# Shaping a minibinder for the Bacillus cereus protein BCE33L4669

Our target is BCE33L4669, a UPF0349 protein from Bacillus cereus. The site we are looking at spans a patch of beta strands, a neighbouring loop and both ends of the chain.

Here is the target: MIKPLIEFCVGNLASGSQAALEKLEKDPNLDVMEYGCLGYCGICFEGPFALVNGEVVQGSTVEELVNNVYEYLDENPMF

And here is our starting minibinder, 84 residues long: SPKESERIFNFLMKEAEKNGYSQEMLDLIKDLRNHLHIKSSLSEKEYKARKRDLIQKFKRLYKTMLKNPEFKEGMEEFMERALA

Backbone model:
């Protein structure tokens, strides 16, 4: 099974998504990574977000973001 | 094994050419083989960036794969070998 790739930008982590990263890192079935905030200026400061296999997933809170990541993965299996 | 991965690659390329699949599909098969070959020499950051790109390409082409079950299974196995 290929581990899904979850990516956070440093700017968004500093703005409040850090707890989401920390929660998702605990899941051994996920590859979690952080990158510099490149090319995401439009959403980086609007609220917590992550890339899930390259697709933007957002939440209005950290908890909502985490739930939306898992919901996205359930609805969008790699194959 | 490297021999088994090459057999899968050769099968996928032959099947894709036989069925007239797009250049994008052929390129994906080649990109997976290249990633499989070099992944042990990549930094974690480089590995994950390439993984993201390969996943996106695979997702774009997946509906085409559904039309040929043997090809689909081979692509899924090759994807798992490359990205595990």
């Amino acid at each position: 099974m290929i581990k899904p790739l979850i990516e956070f930008c440093v700017g968004n982590l500093a703005s409040g998504s850090q707890a989401a990263l920390e929660k998702l890192e605990k899941d051994p079935n996920l590859d979690v990574m952080e990158y510099g905030c490149l090319g995401y200026c439009g959403i980086c400061f609007e609220g917590p977000f992550a890339l899930v296999n390259g697709e933007v997933v957002q939440g209005s809170t950290v908890e909502e973001l985490v739930n939306n990541v898992y919901e996205y993965l359930d609805e969008n299996p790699m194959f | 094994s490297p021999k088994e991965s090459e057999r899968i690659f050769n099968f996928l390329m032959k099947e894709a050419e036989k069925n007239g699949y797009s250049q994008e599909m052929l390129d994906l098969i080649k990109d997976l083989r290249n990633h499989l070959h070099i992944k042990s020499s990549l930094s974690e950051k480089e590995y994950k960036a390439r993984k993201r790109d390969l996943i996106q390409k695979f997702k774009r082409l997946y509906k085409t794969m559904l039309k040929n079950p043997e090809f689909k299974e081979g692509m899924e196995e090759f994807m798992e070998r490359a990205l595990a």

The binder meets the site with helices 3 and 4. In each round we alter the working design, the best so far, and compare the variant with it. Every structure and outcome comes from computational prediction, and none is measured.

## Round 1: K48R+Y62K+A84N

On helix 3, K48 rests against the target's L5, D31 and M33, and Y62 against its F79. The binder's terminal A84 has no stable partner.

Together, the substitutions are predicted to improve binding, and we keep them. K62 hydrogen-bonds to the target backbone at M78, as N84 does at M1 and K3, while R48 loses touch with target D31. The backbone bonds may explain the gain, but we cannot credit any single substitution.

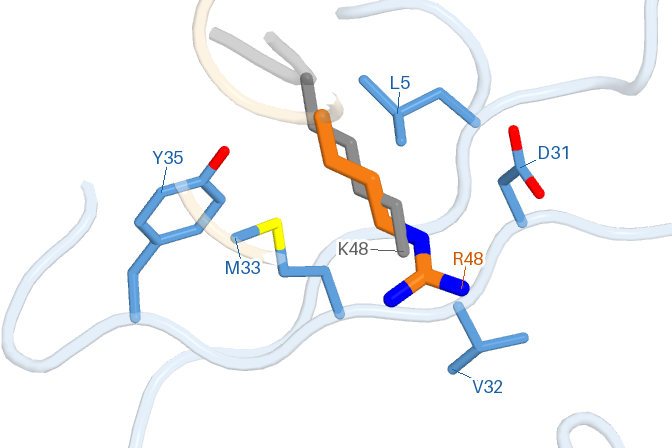
K48R is shown near target L5, D31 and M33, with the old side chain gray, the new one orange and target residues blue. Here and below, any dashes link polar atoms that lie close in one sampled model; some don't hold up in repeat predictions, and the text doesn't count them.

## Round 2: R52M

R52, on helix 3, lies against target L5 and forms a salt bridge with target E7. With methionine, predicted affinity is much lower. No reliable binding pose emerges, plausibly because an uncharged side chain cannot pair with the glutamate.

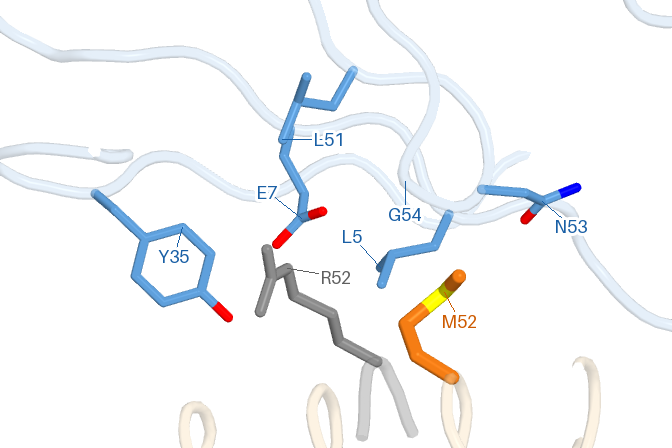
R52M is shown with target L5, E7 and Y35.

## Round 3: Y47R

Y47, also on helix 3, only grazes target D31. Arginine is predicted to be beneficial and joins the working design. It forms a salt bridge with that aspartate, the likely source of the gain, and neighbouring R48 adds a hydrogen bond to the backbone of target V32.

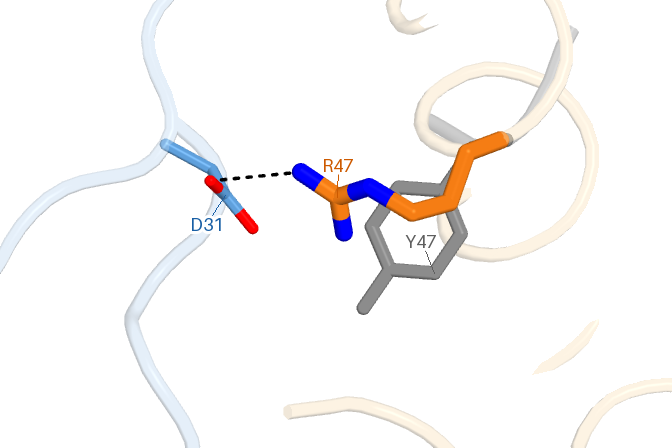
Y47R is shown beside target D31.

## Round 4: R52D+K72L

R52 now contacts the target's L5, E7 and Y35, while K72, on helix 4, leans on its F79. The pair is predicted to be severely harmful, leaving no dependable pose. Aspartate may repel target E7, although we cannot separate that from the effect of K72L.

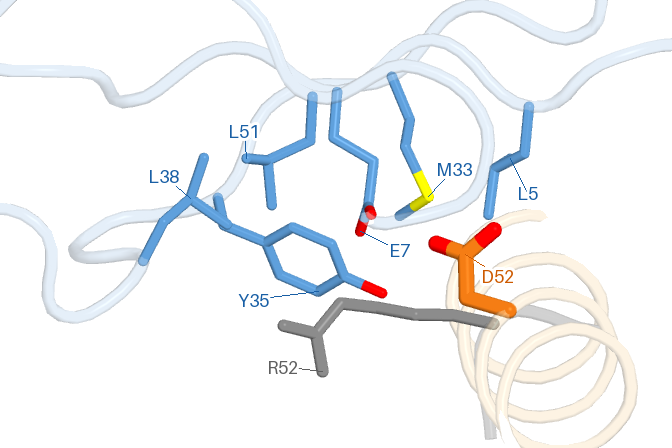
R52D is overlaid on the earlier pose, near target L5, E7 and Y35.

## Round 5: R52V

Now valine replaces the arginine that pairs with target E7. This is predicted to impair binding. V52 touches target L5 and N53 but offers no charge, and the binder's R47 and K51 lose their salt bridges to target D31. Perhaps R52 helps position this whole stretch of helix.

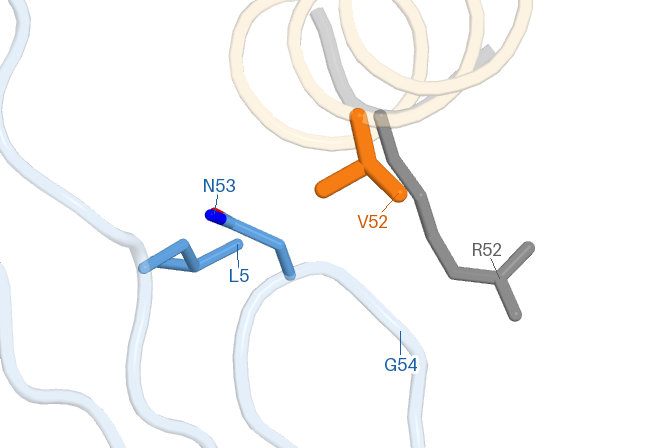
R52V is shown near target L5, N53 and G54, with the old binder overlaid on the new pose.

## Round 6: Q56A

In the working design, Q56 on helix 3 just brushes target N53 and G54. Predicted affinity is higher with alanine, so we carry it forward. A56 makes no lasting contact, and the contacts do not explain the gain.

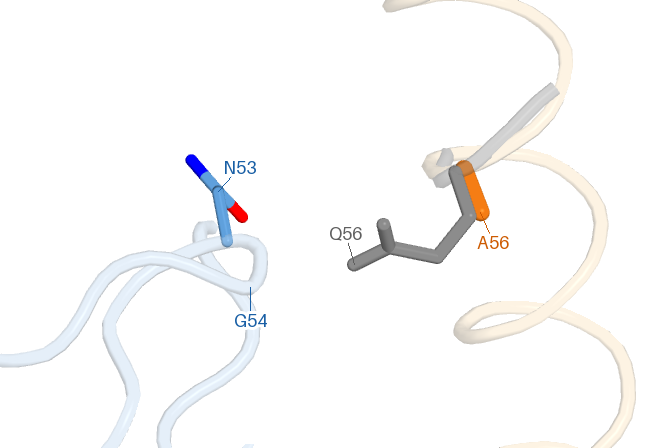
Q56A is shown opposite target N53 and G54.

## Round 7: I55A

Next door, I55 nestles against target N53 and M78. Alanine here is predicted to be strongly deleterious. The binder has no convincing pose, which suggests that it needs isoleucine's nonpolar bulk to fill this space.

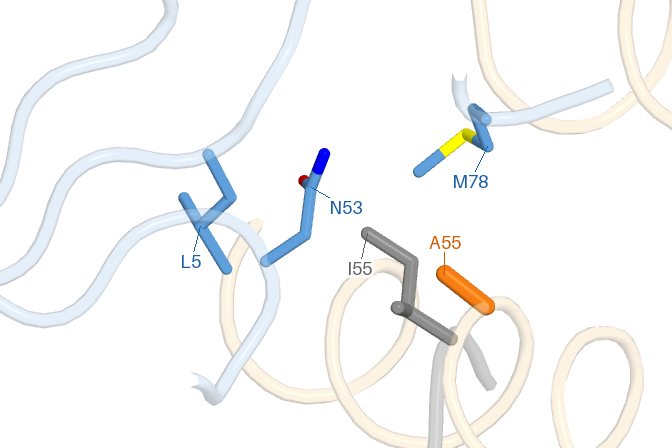
I55A is shown among target L5, N53 and M78.

## Round 8: K59H

K59, further along helix 3, forms a salt bridge with target E55 and a hydrogen bond to the backbone of target N53. Histidine is predicted to impair binding greatly, and the binder's placement becomes uncertain. Being shorter and mostly uncharged, it probably cannot do both jobs.

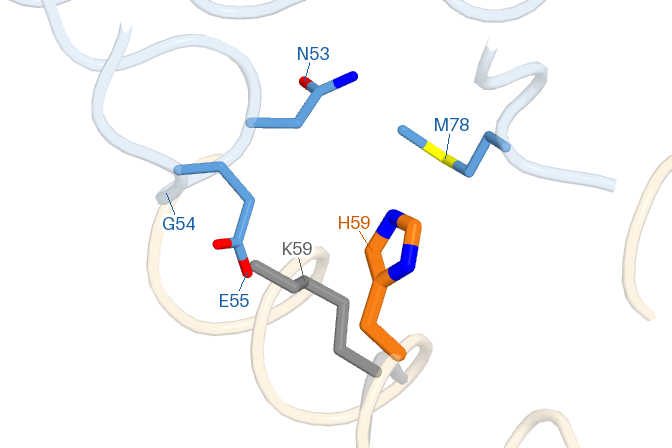
K59H is overlaid on the earlier pose, beside target N53 and E55.

## Round 9: R48Q+E80L

R48 pairs with target D31 and bonds to the backbone of target V32. On helix 4, E80 touches target M1 and I2, bonding to the backbone of the former.

Predicted affinity is far lower. Q48 hydrogen-bonds to target D31, and L80 contacts target M1, I2 and F79, but both backbone bonds disappear, as do the salt bridges from positions 47 and 48. These polar losses may be responsible, though neither substitution is tested alone.

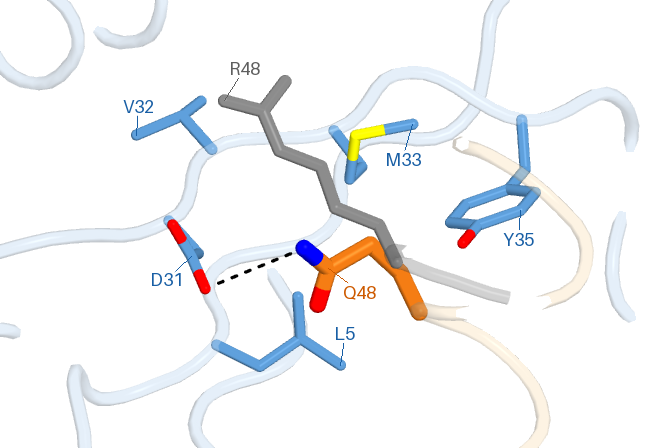
R48Q is shown with target L5, D31, V32 and M33.

## Round 10: M75V

M75, on helix 4, sits against the target's terminal F79. Valine is predicted to be very harmful. Both V75 and the binder's K72 lose contact with the ring, so a short, branched side chain probably lacks the necessary reach.

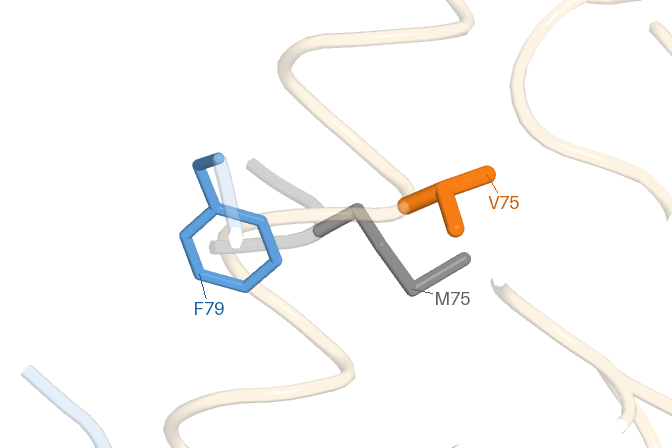
M75V is shown beside target F79.

## Round 11: L83W

L83, near the end of helix 4, touches target I2. Tryptophan is predicted to be highly deleterious. It keeps that contact, while the binder's N84 loses it and helix 3 gains packing elsewhere. The large ring may crowd the binder's tip, but the contacts give no clear answer.

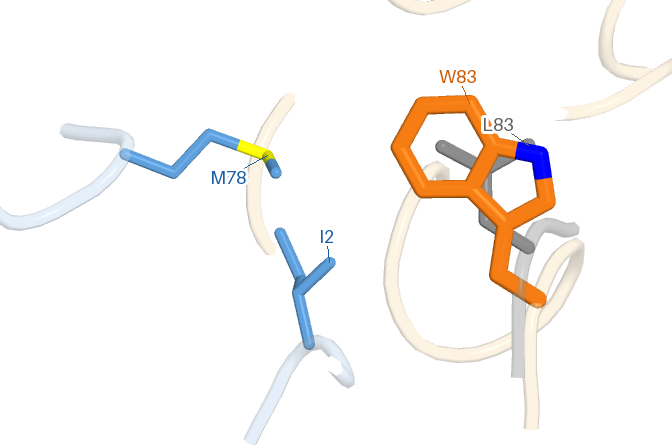
L83W is shown with target I2 and M78.

## Round 12: M65I

M65, on helix 3, makes only glancing contact with target F79. Isoleucine is predicted to be helpful, and we keep it. Its own contact remains marginal, but the binder's L66 now meets the ring, so the benefit may be indirect.

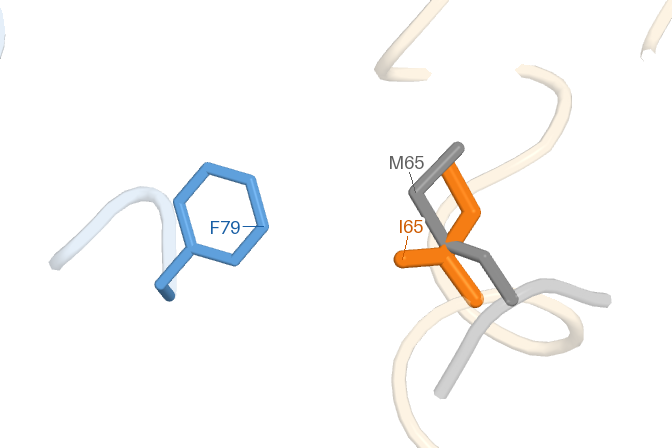
M65I is shown near target F79.

## Round 13: R48E+K51R+R52N

R48 and K51 form salt bridges with target D31, and R52 with target E7. With these replaced, predicted affinity is much lower, and no trustworthy pose remains. Removing positive charge and adding an acid opposite acidic residues is a likely cause, though we cannot apportion the blame.

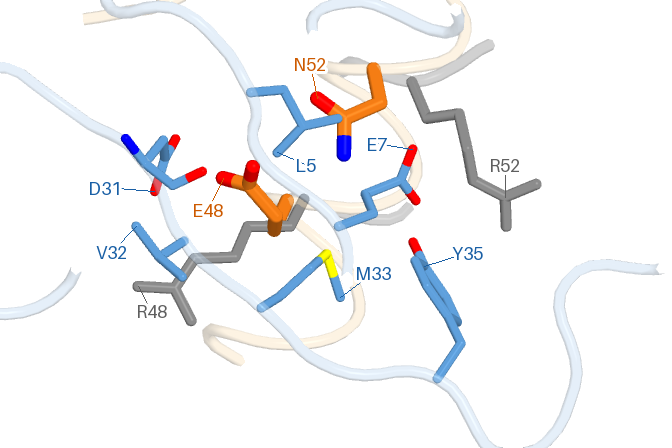
R48E+R52N is overlaid on the earlier pose, near target L5, E7 and D31.

## Round 14: E80I

We return to E80, which touches target I2 and bonds to the backbone of target M1. Isoleucine is predicted to be neutral, so glutamate stays. I80 retains only packing against target M1, suggesting that the hydrogen bond is dispensable.

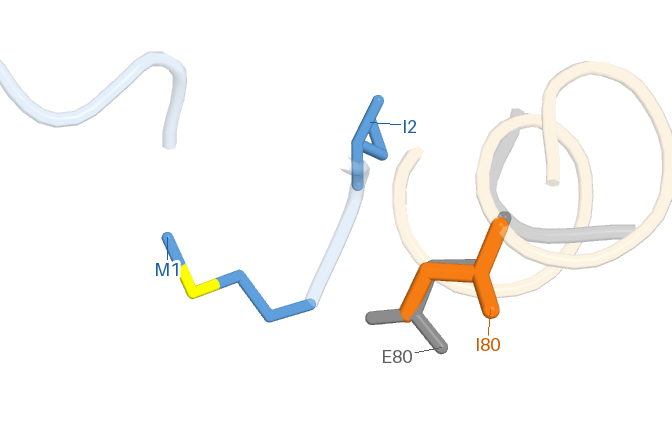
E80I is shown with target M1 and I2.

## Round 15: R48K+E76R

R48 lies across target L5, D31 and M33, while E76, on helix 4, touches target F79. The pair is predicted to improve binding and enters the working design.

K48, our starting residue again, keeps the packing and the bond to target V32, without the salt bridge. R76 still touches target F79. Its positive charge might suit the target's carboxyl terminus, but the contacts do not establish why the pair helps.

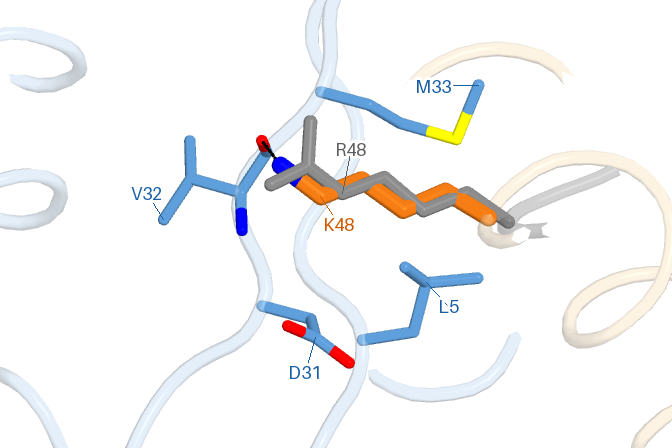
R48K is shown with target L5, D31, V32 and M33.

## Round 16: E80R

Now we reverse the charge of E80, beside target M1 and I2. The substitution is predicted to be harmless but brings no gain, and we leave it behind. Arginine touches only target M1, as isoleucine did, so charge seems to matter little here.

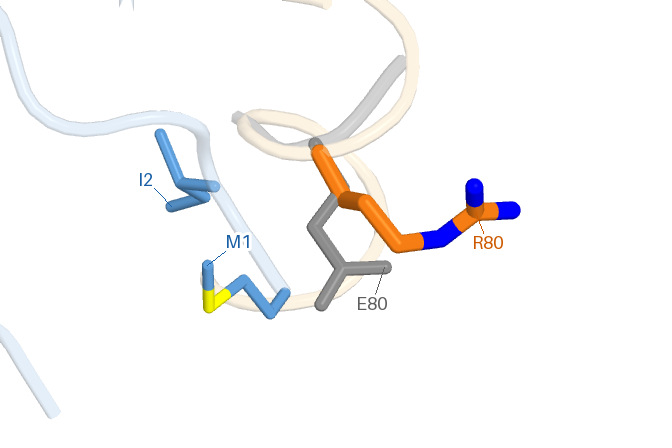
E80R is shown beside target M1 and I2.

## Round 17: K48F+M75E

K48 contacts the target's L5, D31, V32 and M33, and M75 its F79. The combination is predicted to be neutral, and the working design stands.

F48 preserves the packing but loses the backbone bond, and R47 loses its salt bridge. E75 still reaches target F79, unlike valine. Length may matter more than polarity there, although the two substitutions could be offsetting each other.

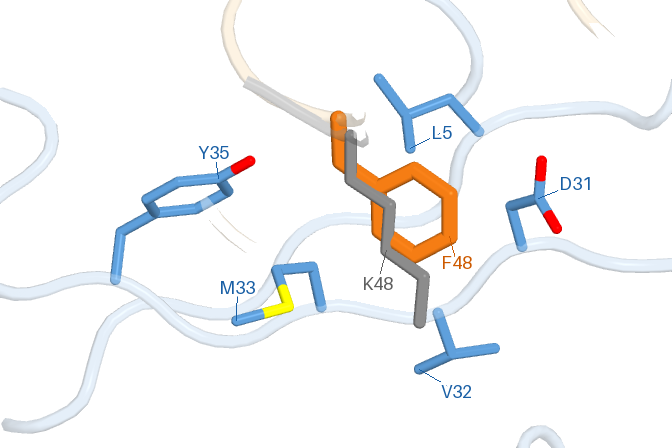
K48F is shown with target L5, D31, V32 and M33.

## Round 18: K51R+K59Y+K62E

These lysines all bond to the target backbone: K51 at K3, K59 at N53, and K62 at P77 and M78. K51 and K59 also pair with target D31 and E55, respectively.

The set is predicted to impair binding severely. R51 keeps its salt bridge but loses the backbone bond, Y59 contacts target N53 but gives up E55, and E62 disengages. Any of these losses could contribute.

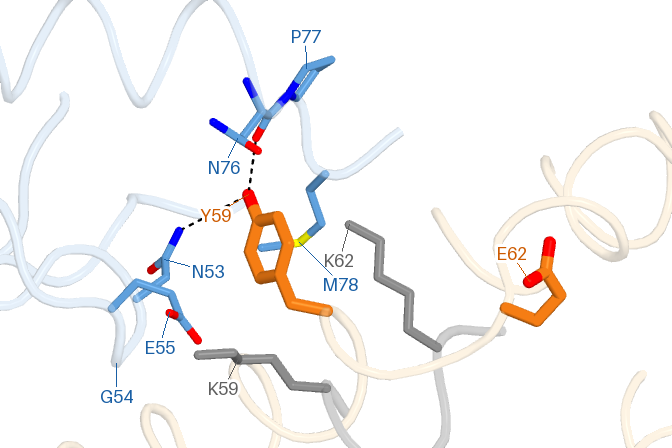
K59Y+K62E is shown with target N53, E55, P77 and M78.

## What this target wants from a binder

The best design overall comes from round 15, with predicted affinity far higher than at the start. It carries Y47R+Q56A+Y62K+M65I+E76R+A84N.

Here is its sequence: SPKESERIFNFLMKEAEKNGYSQEMLDLIKDLRNHLHIKSSLSEKERKARKRDLIAKFKRLKKTILKNPEFKEGMREFMERALN

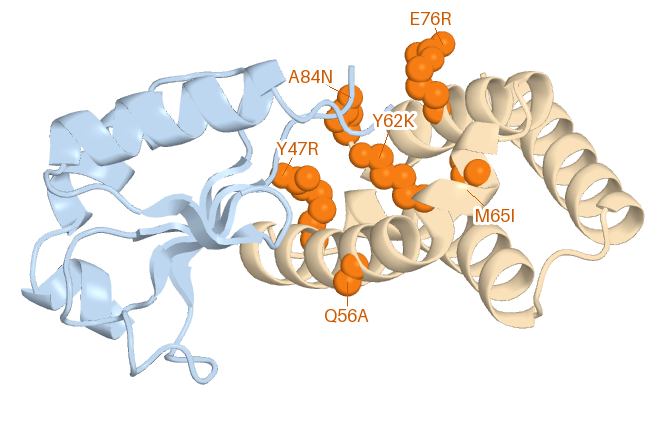
The final complex is shown with the target pale blue, the binder pale orange and side chains that differ from the start as orange spheres.

The predictions favor long, positive side chains along helix 3: R52 facing target E7, K59 facing target E55, and R47 and K51 facing target D31. They favor nonpolar bulk at I55, against target N53 and M78, and enough length at position 75 to reach target F79, which the binder's F58, L66 and M79 also surround. Leucine suits position 83, beside target I2. K62 and N84 hold the backbone at the target's two ends, though they were favored only as part of a group.

Alanine is preferred to glutamine at binder position 56, and isoleucine to methionine at 65, while position 80 tolerates varied chemistry. Above all, the predictions steer us away from removing the charge at 52 or 59, shortening 55 or 75, or placing tryptophan at 83.